# Single edits to a minibinder against an Abi-like protein

The target was an Abi-like protein from Pseudomonadota.

Target sequence: MILIFQMMPMNWSDLEKHFSSARLSRYRASCAGDEVKAATAYVNNMLLAEAMMPMLSVLEIALKNGIHRRLSALYHRADWWEAWASDQAFAWQSREVASAKNKLQRRSEAATTDKIVAELAFGFWSSLFNGSFQTVLWKDLRLVFPRCPKHQRKRQTISSALNLIRNLRNRVFHHEQLLWLTPSLLDLHMKGTEVIGWLDPQLVPWLAQYDRLPATWAISQGYGFG

Starting binder sequence: MTEKIKKMVKDKSMFRKVAGVVALAIVEYLSENPSKEGKEKAKELYDFYALVSAAEALAKTPEELQQAVEELGKLLEELKENGLGKVYEEIQKL

Co-folded model of the target and the binder:
């Protein structure tokens, strides 16, 4: 990985031509009008977005498969969403499953349970921790996080953490700025790493060997040797 | 600490192993220290984690690797002296 803080071959007007002044205005404003610094910040933002993908991927995939295992056990079937078909409390979830099935059909793919699980977006999975599902689902879904300390393993705590990660994921995929968040991107990455540890602490050191977000953040903030 | 420093200079994969140990120790520290003060201390550990990760990415020459390893060693001793020595202990187990 190569981070470039000082190499800006395109001038600001060229960047605005391709990325619009509306999109670039936050970077210009946050850099006090300094176009060289703003262009550097824009590049750093792309590098940070790239670096966020492993943590987001591990968290999302491990989470959805953990939920899938627990709900398959709860309903005694791999297609557990079918138990919700006539239940108005799950109407939104049932529509999301129908949408996933339609997307698979449009791609000429069989709508197997594994493919449906893979197709469902992060928001579907995080919604299962909403307050409306406290009575029906939480007793089983808390088992998705076996290493969350008991004093922290409350539905509201899990839901809040997952909503923070969902919002972060959305910012990354929508190409939004990550440099000037409160709490900071590094703080959000720390929360995501903590959630991964709640799922399985062995994932934490394994992911860390390949996770470039902490380095990329440090470099974007001016850390260096020499 | 000297022998681990020598290994890190010769084998950059050691930086990745240290990063993994540090990341896990931070998650465990947060579990044990959920207060506002504990979360602020966890940020100090996370800064160290970020520097370990950055050393692999930034150091290009043997001299830069040696400098990075020496600086990380000093920071690790500071963490130990400030009551954050669990990271130190876990690295020693490598």

All structures and binding changes described here were computed, not measured.

## Step 1: R16E

With R16E in place, the target was predicted to be engaged worse than by the starting design, which remained the baseline. Arg16, in the binder's second helix, had rested against target Gln209, whereas glutamate hardly reached it. The shorter side chain or the reversed charge could have been responsible.

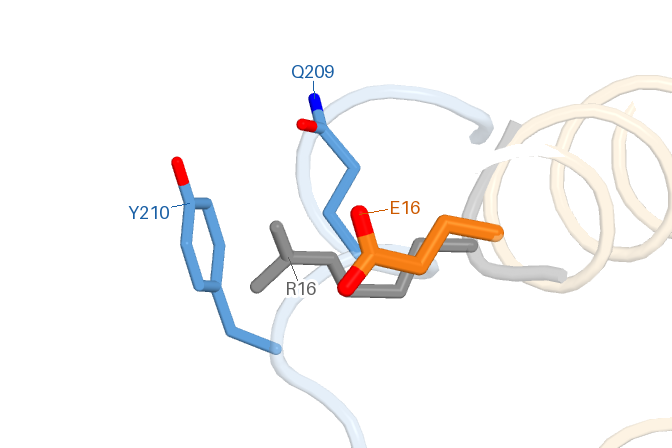
R16E beside target Gln209 and Tyr210, with the old side chain in gray, the new one in orange and target residues in blue. In every panel, a dashed line is a polar contact in that particular model; the text counts only contacts that most of the models share.

## Step 2: I5M

Provided I5M was present, the binder's modelled hold on the target tightened, and this variant became the baseline. Position 5, in the first helix, made no lasting target contact as either isoleucine or methionine. Elsewhere, binder Pro34 met target Gln152, while binder Arg16 left target Gln209. The effect was presumably indirect, perhaps through the packing of the binder's own helices.

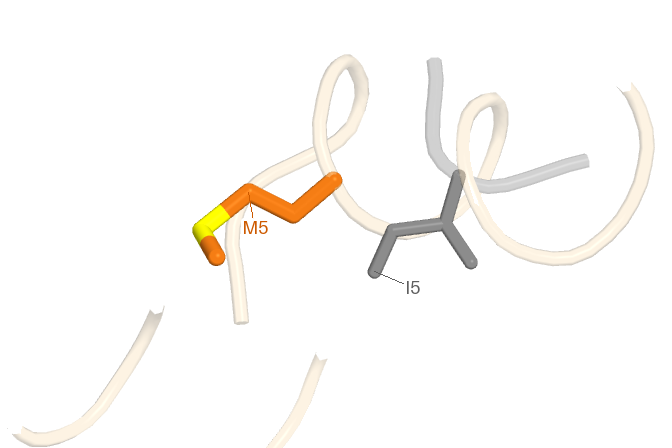
I5M, with no target residue close enough to be drawn.

## Step 3: Y46Q

The prediction marked Y46Q as a heavy loss for binding, and the edit was dropped. Tyr46, in the binder's third helix, had lain against target Leu186, His189 and Met190 and formed hydrogen bonds to His189 and Thr193. Glutamine still touched Leu186 and Met190 and bonded to the Leu186 backbone, but lost both original hydrogen bonds. A flexible amide apparently could not replace a ring that offered both a broad surface and a well-placed hydroxyl.

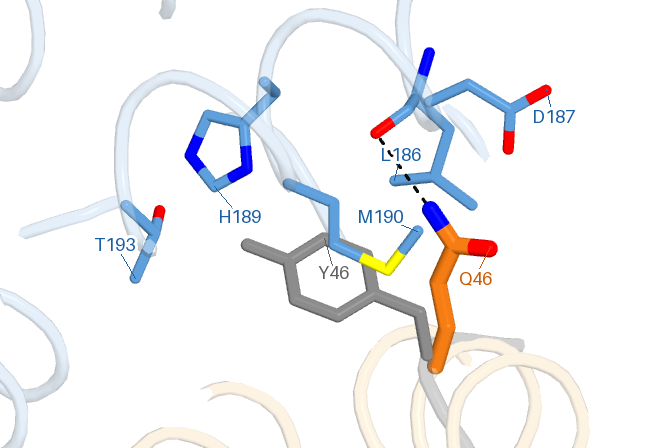
Y46Q among target Leu186, Asp187, His189, Met190 and Thr193.

## Step 4: A50V

The A50V variant was expected to bind about as well as the baseline and was not kept. Binder Ala50, in the third helix, touched target Leu186 and Pro214. Valine retained both and reached target Ala218, while binder Ala54 parted from target Ala215. The site seemed to have room for a somewhat larger nonpolar group without rewarding it.

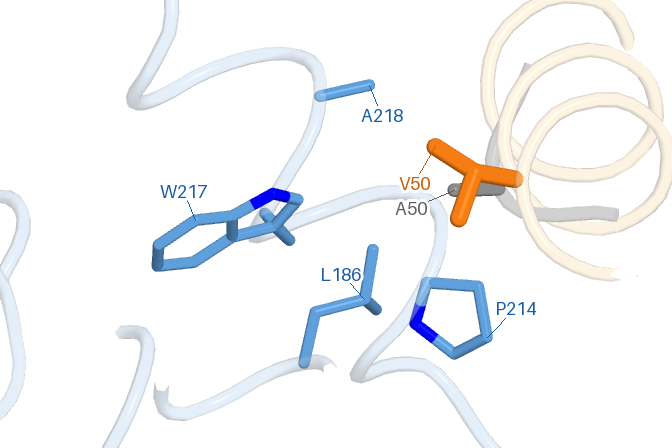
A50V near target Leu186, Pro214, Trp217 and Ala218.

## Step 5: I26W

With I26W in place, predicted engagement of the target matched the baseline, so isoleucine stayed. Binder Ile26, in the second helix, only grazed target Met190, whereas tryptophan spread across Met190, Thr193, Glu194 and Val204. However, binder Val27 lost target Thr193 and binder Ala42 lost Met190. The large ring may mostly have taken over surface that other residues already covered.

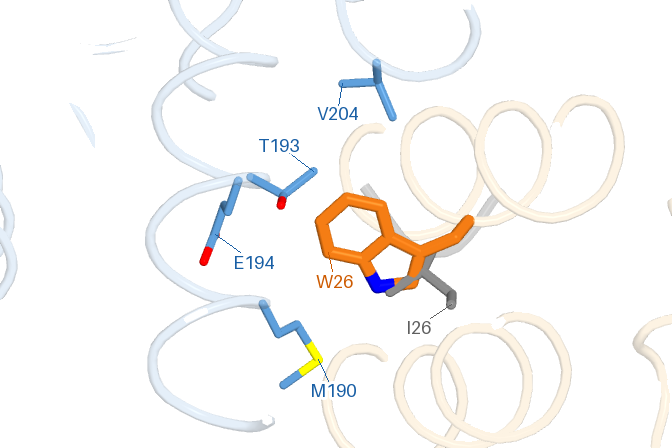
I26W facing target Met190, Thr193, Glu194 and Val204.

## Step 6: K43R

When K43R was present, the binder's computed hold stayed about the same, and the edit was set aside. Both lysine and arginine at this third-helix position formed a salt bridge with target Asp187, although the packing shifted from Asp187 to target Leu186. Preservation of the charge pair plausibly made the two interchangeable.

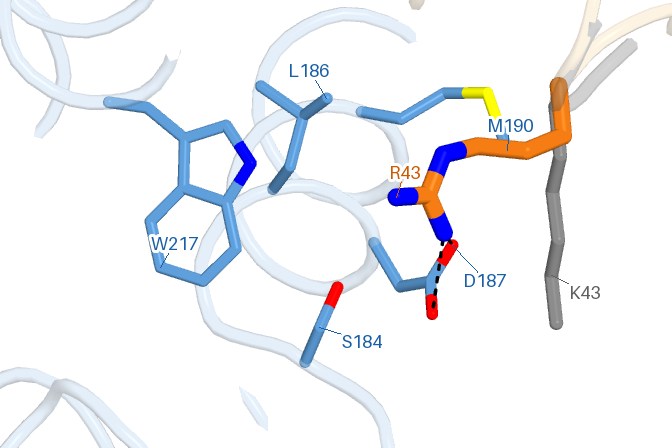
K43R near target Ser184, Leu186, Asp187, Met190 and Trp217.

## Step 7: E64R

E64R counted as a predicted loss for binding and was discarded. Glu64, in the binder's fourth helix, had leaned on target Phe225, while arginine merely brushed Phe225 and the terminal Gly226. Binder Leu51 and Ala55 picked up Phe225, but binder Ala50 and Ala54 lost target Leu186 and Tyr223, respectively. The longer, positive side chain may have unsettled the fit around the target's tail.

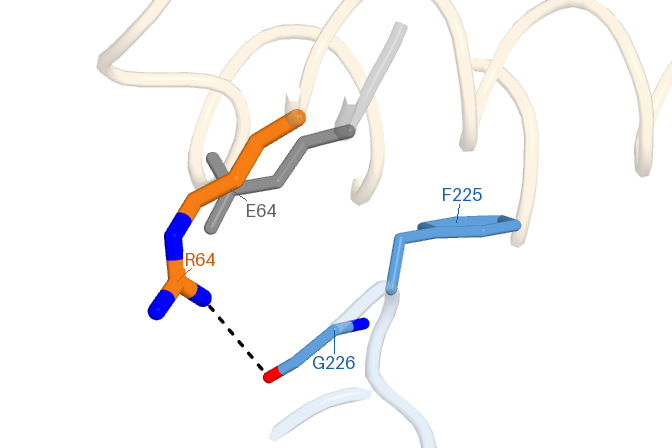
E64R beside target Phe225 and Gly226.

## Step 8: E64D

The E64D variant was predicted to bind about as avidly as the baseline, which stayed unchanged. Aspartate maintained the contact with target Phe225 despite being shorter, and binder Ala55 gained one with target Tyr223. Set beside the arginine result, this suggested that position 64 accepted either acid more readily than a long, basic residue.

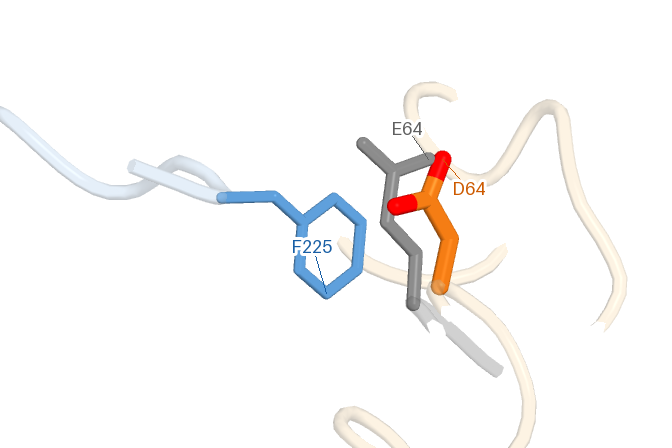
E64D beside target Phe225.

## Step 9: S31A

With S31A in place, the target was modelled as being engaged about as well as before, and serine was retained. Both residues, in the binder's second helix, sat against Pro149 in a target loop, and alanine also showed a backbone hydrogen bond to target Gln152. The serine hydroxyl therefore appeared dispensable in this baseline.

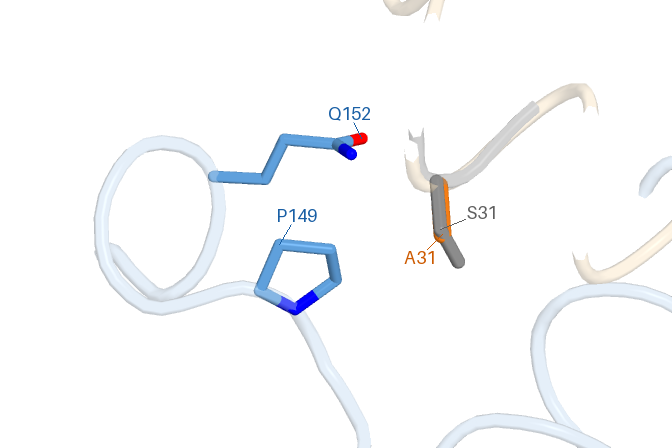
S31A next to target Pro149 and Gln152.

## Step 10: P34N

The binder's predicted hold remained steady when P34N was present, and the edit was not carried forward. Pro34, in a binder loop, touched target His151 and Gln152, whereas asparagine kept only Gln152. Neither the rigid proline ring nor its contact with His151 seemed essential.

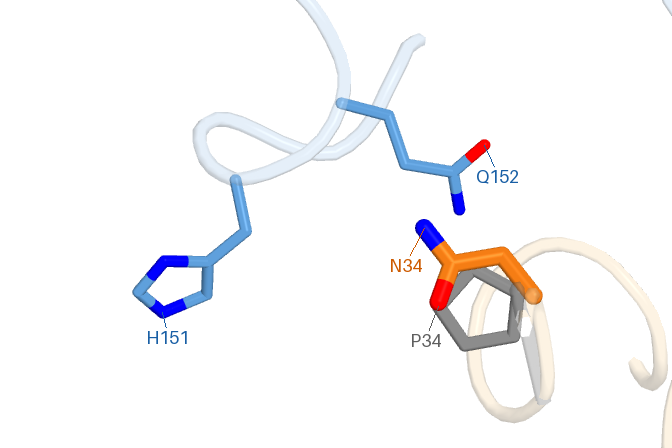
P34N next to target His151 and Gln152.

## Step 11: S53M

The prediction made S53M neutral for binding, leaving the baseline as it was. Binder Ser53, in the third helix, lay against target Pro214 and Ala215, and methionine met the same pair. The longer, more hydrophobic side chain found no new partner, which probably explained the lack of benefit.

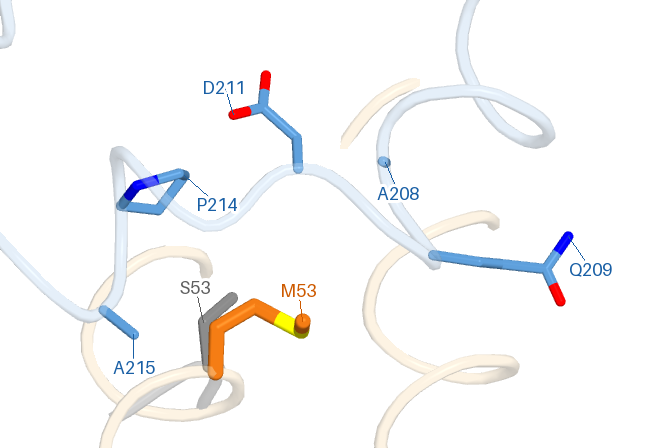
S53M near target Ala208, Gln209, Asp211, Pro214 and Ala215.

## Step 12: A57G

The A57G variant was expected to bind far less avidly than the baseline and was rejected. Binder Ala57 only skimmed target Ala215, and glycine had no persistent contact, a difference that seemed too small to explain the result. Along the same third helix, however, binder Lys43, Ala50 and Ser53 lost their packing with target Asp187, Leu186 and Pro214, respectively. Glycine makes a backbone more flexible and may have destabilized this interface helix.

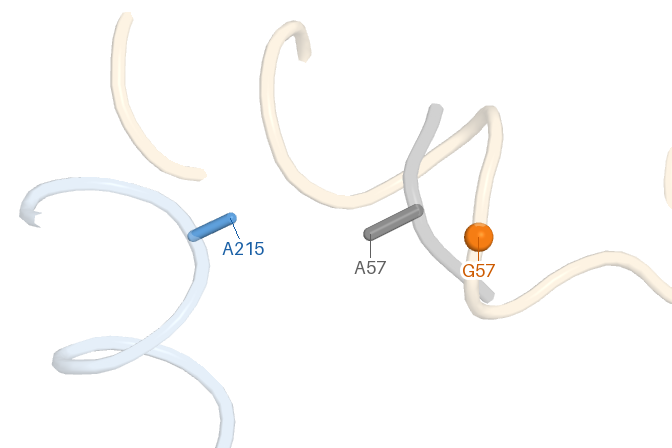
A57G opposite target Ala215.

## Step 13: A42E

With A42E in place, predicted engagement was far worse than for the baseline, and alanine stayed. Binder Ala42, in the third helix, had nestled against target Met190. The glutamate variant could not be placed reliably on the target, so its contacts were unknown. One plausible cause was the crowding of a larger, charged group against the nonpolar methionine.

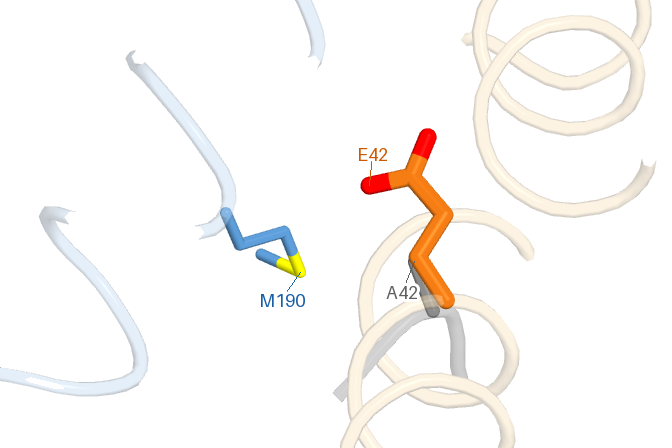
A42E opposite target Met190.

## Step 14: L24M

The binder's modelled hold was maintained in the presence of L24M, which was not adopted. Binder Leu24, in the second helix, touched target Pro201, and methionine extended to Pro205 as well. Binder Arg16 also gained a hydrogen bond to the backbone of target Ala208, while binder Ala42 left target Met190. A flexible hydrophobic chain appeared to suit the proline rings as well as leucine did.

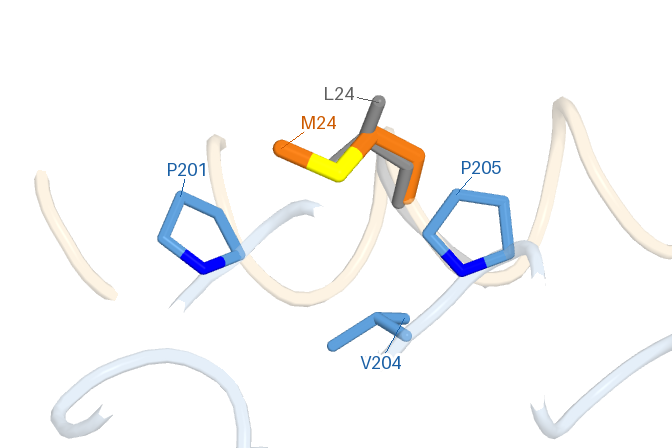
L24M facing target Pro201, Val204 and Pro205.

## Step 15: L24I

L24I emerged as a computed loss for binding, and leucine was kept. Isoleucine touched target Pro205 but gave up Pro201, which both leucine and methionine had reached. The shifts at binder Arg16 and Ala42 recurred, so they did not distinguish this edit from L24M. Isoleucine branches next to the backbone, and that shape may have fitted the patch or the helix less well.

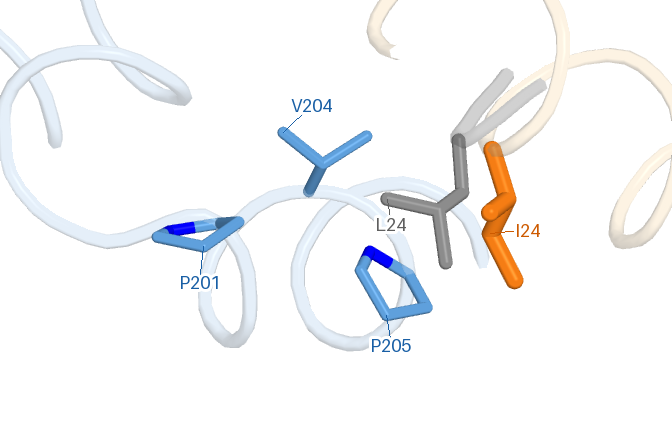
L24I facing target Pro201, Val204 and Pro205.

## Step 16: L58W

The L58W variant was predicted to bind less avidly than the baseline and went no further. Binder Leu58, in the third helix, had contacted target Ile219, Tyr223 and Phe225, of which tryptophan retained only Phe225. That target residue also exchanged binder Ala59 and Glu64 for Ala55, Gln67 and Glu71. The indole ring was probably too bulky for the hydrophobic nook that leucine occupied.

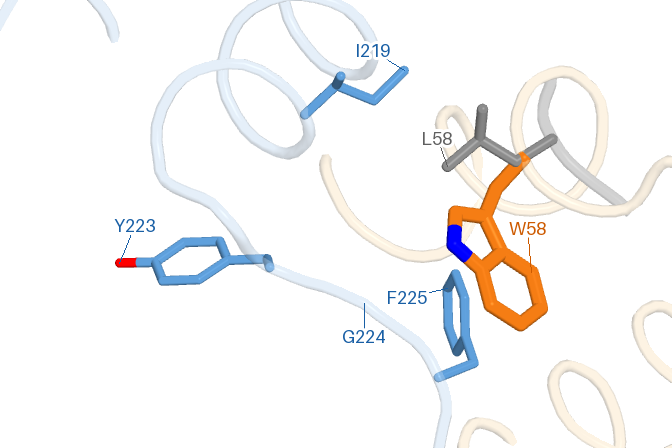
L58W among target Ile219, Tyr223, Gly224 and Phe225.

## Step 17: D47S

With D47S in place, the target was predicted to be engaged far better, and this variant became the baseline. Aspartate and serine at this third-helix position both made only glancing contact with target Leu186. Elsewhere, binder Arg16, Leu24 and Val27 gained target Gln209, Val204 and Glu194, respectively. Val27 let go of Val204, and binder Leu58 and Ala59 left target Phe225.

These exchanges did not readily explain so large a gain. Removing a negative charge near the target's nonpolar Leu186 and acidic Asp187 may have eased repulsion or lowered the cost of shedding water.

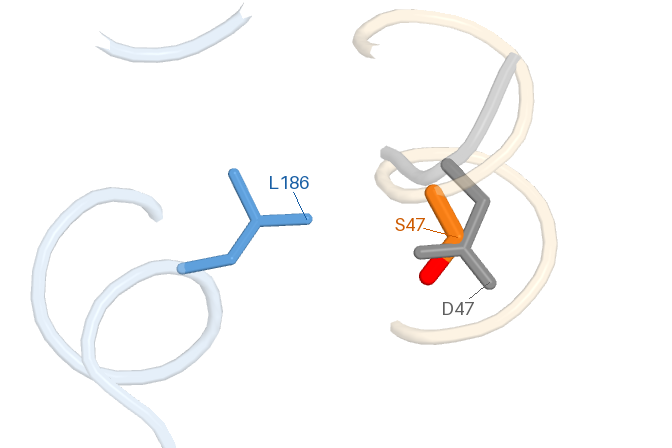
D47S beside target Leu186.

## Step 18: L24D

Once L24D was present, the binder's predicted hold loosened greatly, and the edit was rejected. In the new baseline, binder Leu24 covered target Pro201, Val204 and Pro205, whereas aspartate barely reached Pro205. Along the second helix, binder Arg16, Val27 and Ser31 also lost contacts. Together with the methionine and isoleucine results, this suggested that the patch required a nonpolar side chain of suitable reach and shape.

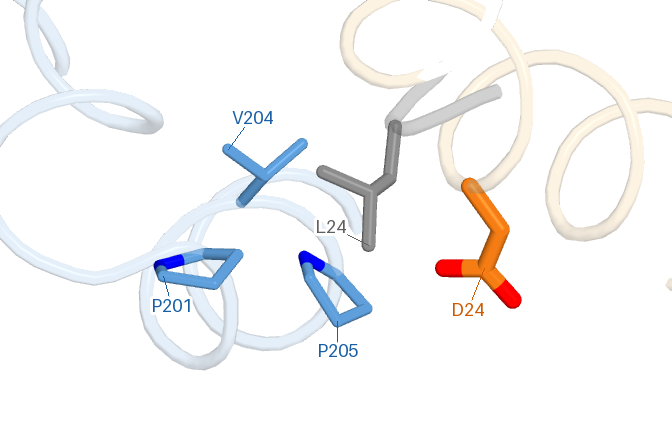
L24D facing target Pro201, Val204 and Pro205.

## The design carrying I5M and D47S

The best design overall combined I5M with D47S. It was predicted to bind far better than the starting design, and its interface was modelled with confidence.

Final binder sequence: MTEKMKKMVKDKSMFRKVAGVVALAIVEYLSENPSKEGKEKAKELYSFYALVSAAEALAKTPEELQQAVEELGKLLEELKENGLGKVYEEIQKL

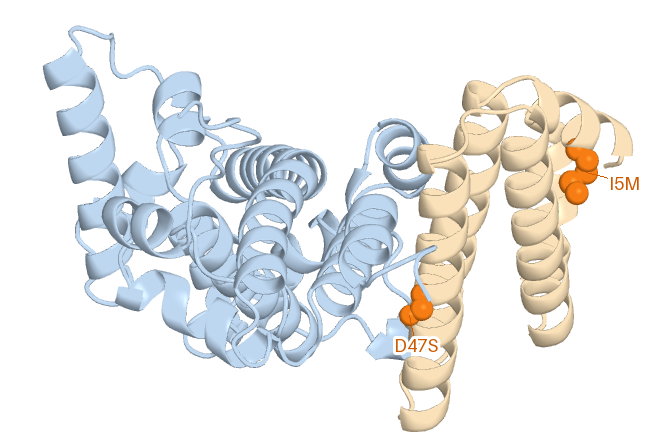
The whole final complex, with the target in pale blue, the binder in pale orange and the side chains changed by I5M and D47S as orange spheres.

## What the predictions favored

The binder's second and third helices carried the interface. Against the target surface from Leu186 to Thr193, the predictions favored an aromatic, hydrogen-bonding tyrosine at binder position 46, a small alanine at 42 and a neutral serine rather than aspartate at 47. Either lysine or arginine at 43 could pair with target Asp187. On the flanks, leucine or methionine at 24 suited the patch around target Pro201, and leucine at 58 suited target Ile219 and Tyr223. Alanine at 57 and methionine at 5 were also favored, probably for structural reasons, since they made little or no direct contact.

The predictions argued most strongly against acidic residues at binder positions 24, 42 and 47, glycine at 57 and glutamine at 46. They also disfavored charge reversal at 16 or 64, isoleucine at 24 and tryptophan at 58. Extra bulk at 26, 50 or 53 brought no predicted gain. Overall, they favored well-fitted nonpolar side chains on intact helices, with negative charge kept away from the target's hydrophobic surfaces around Leu186, Met190 and Pro201.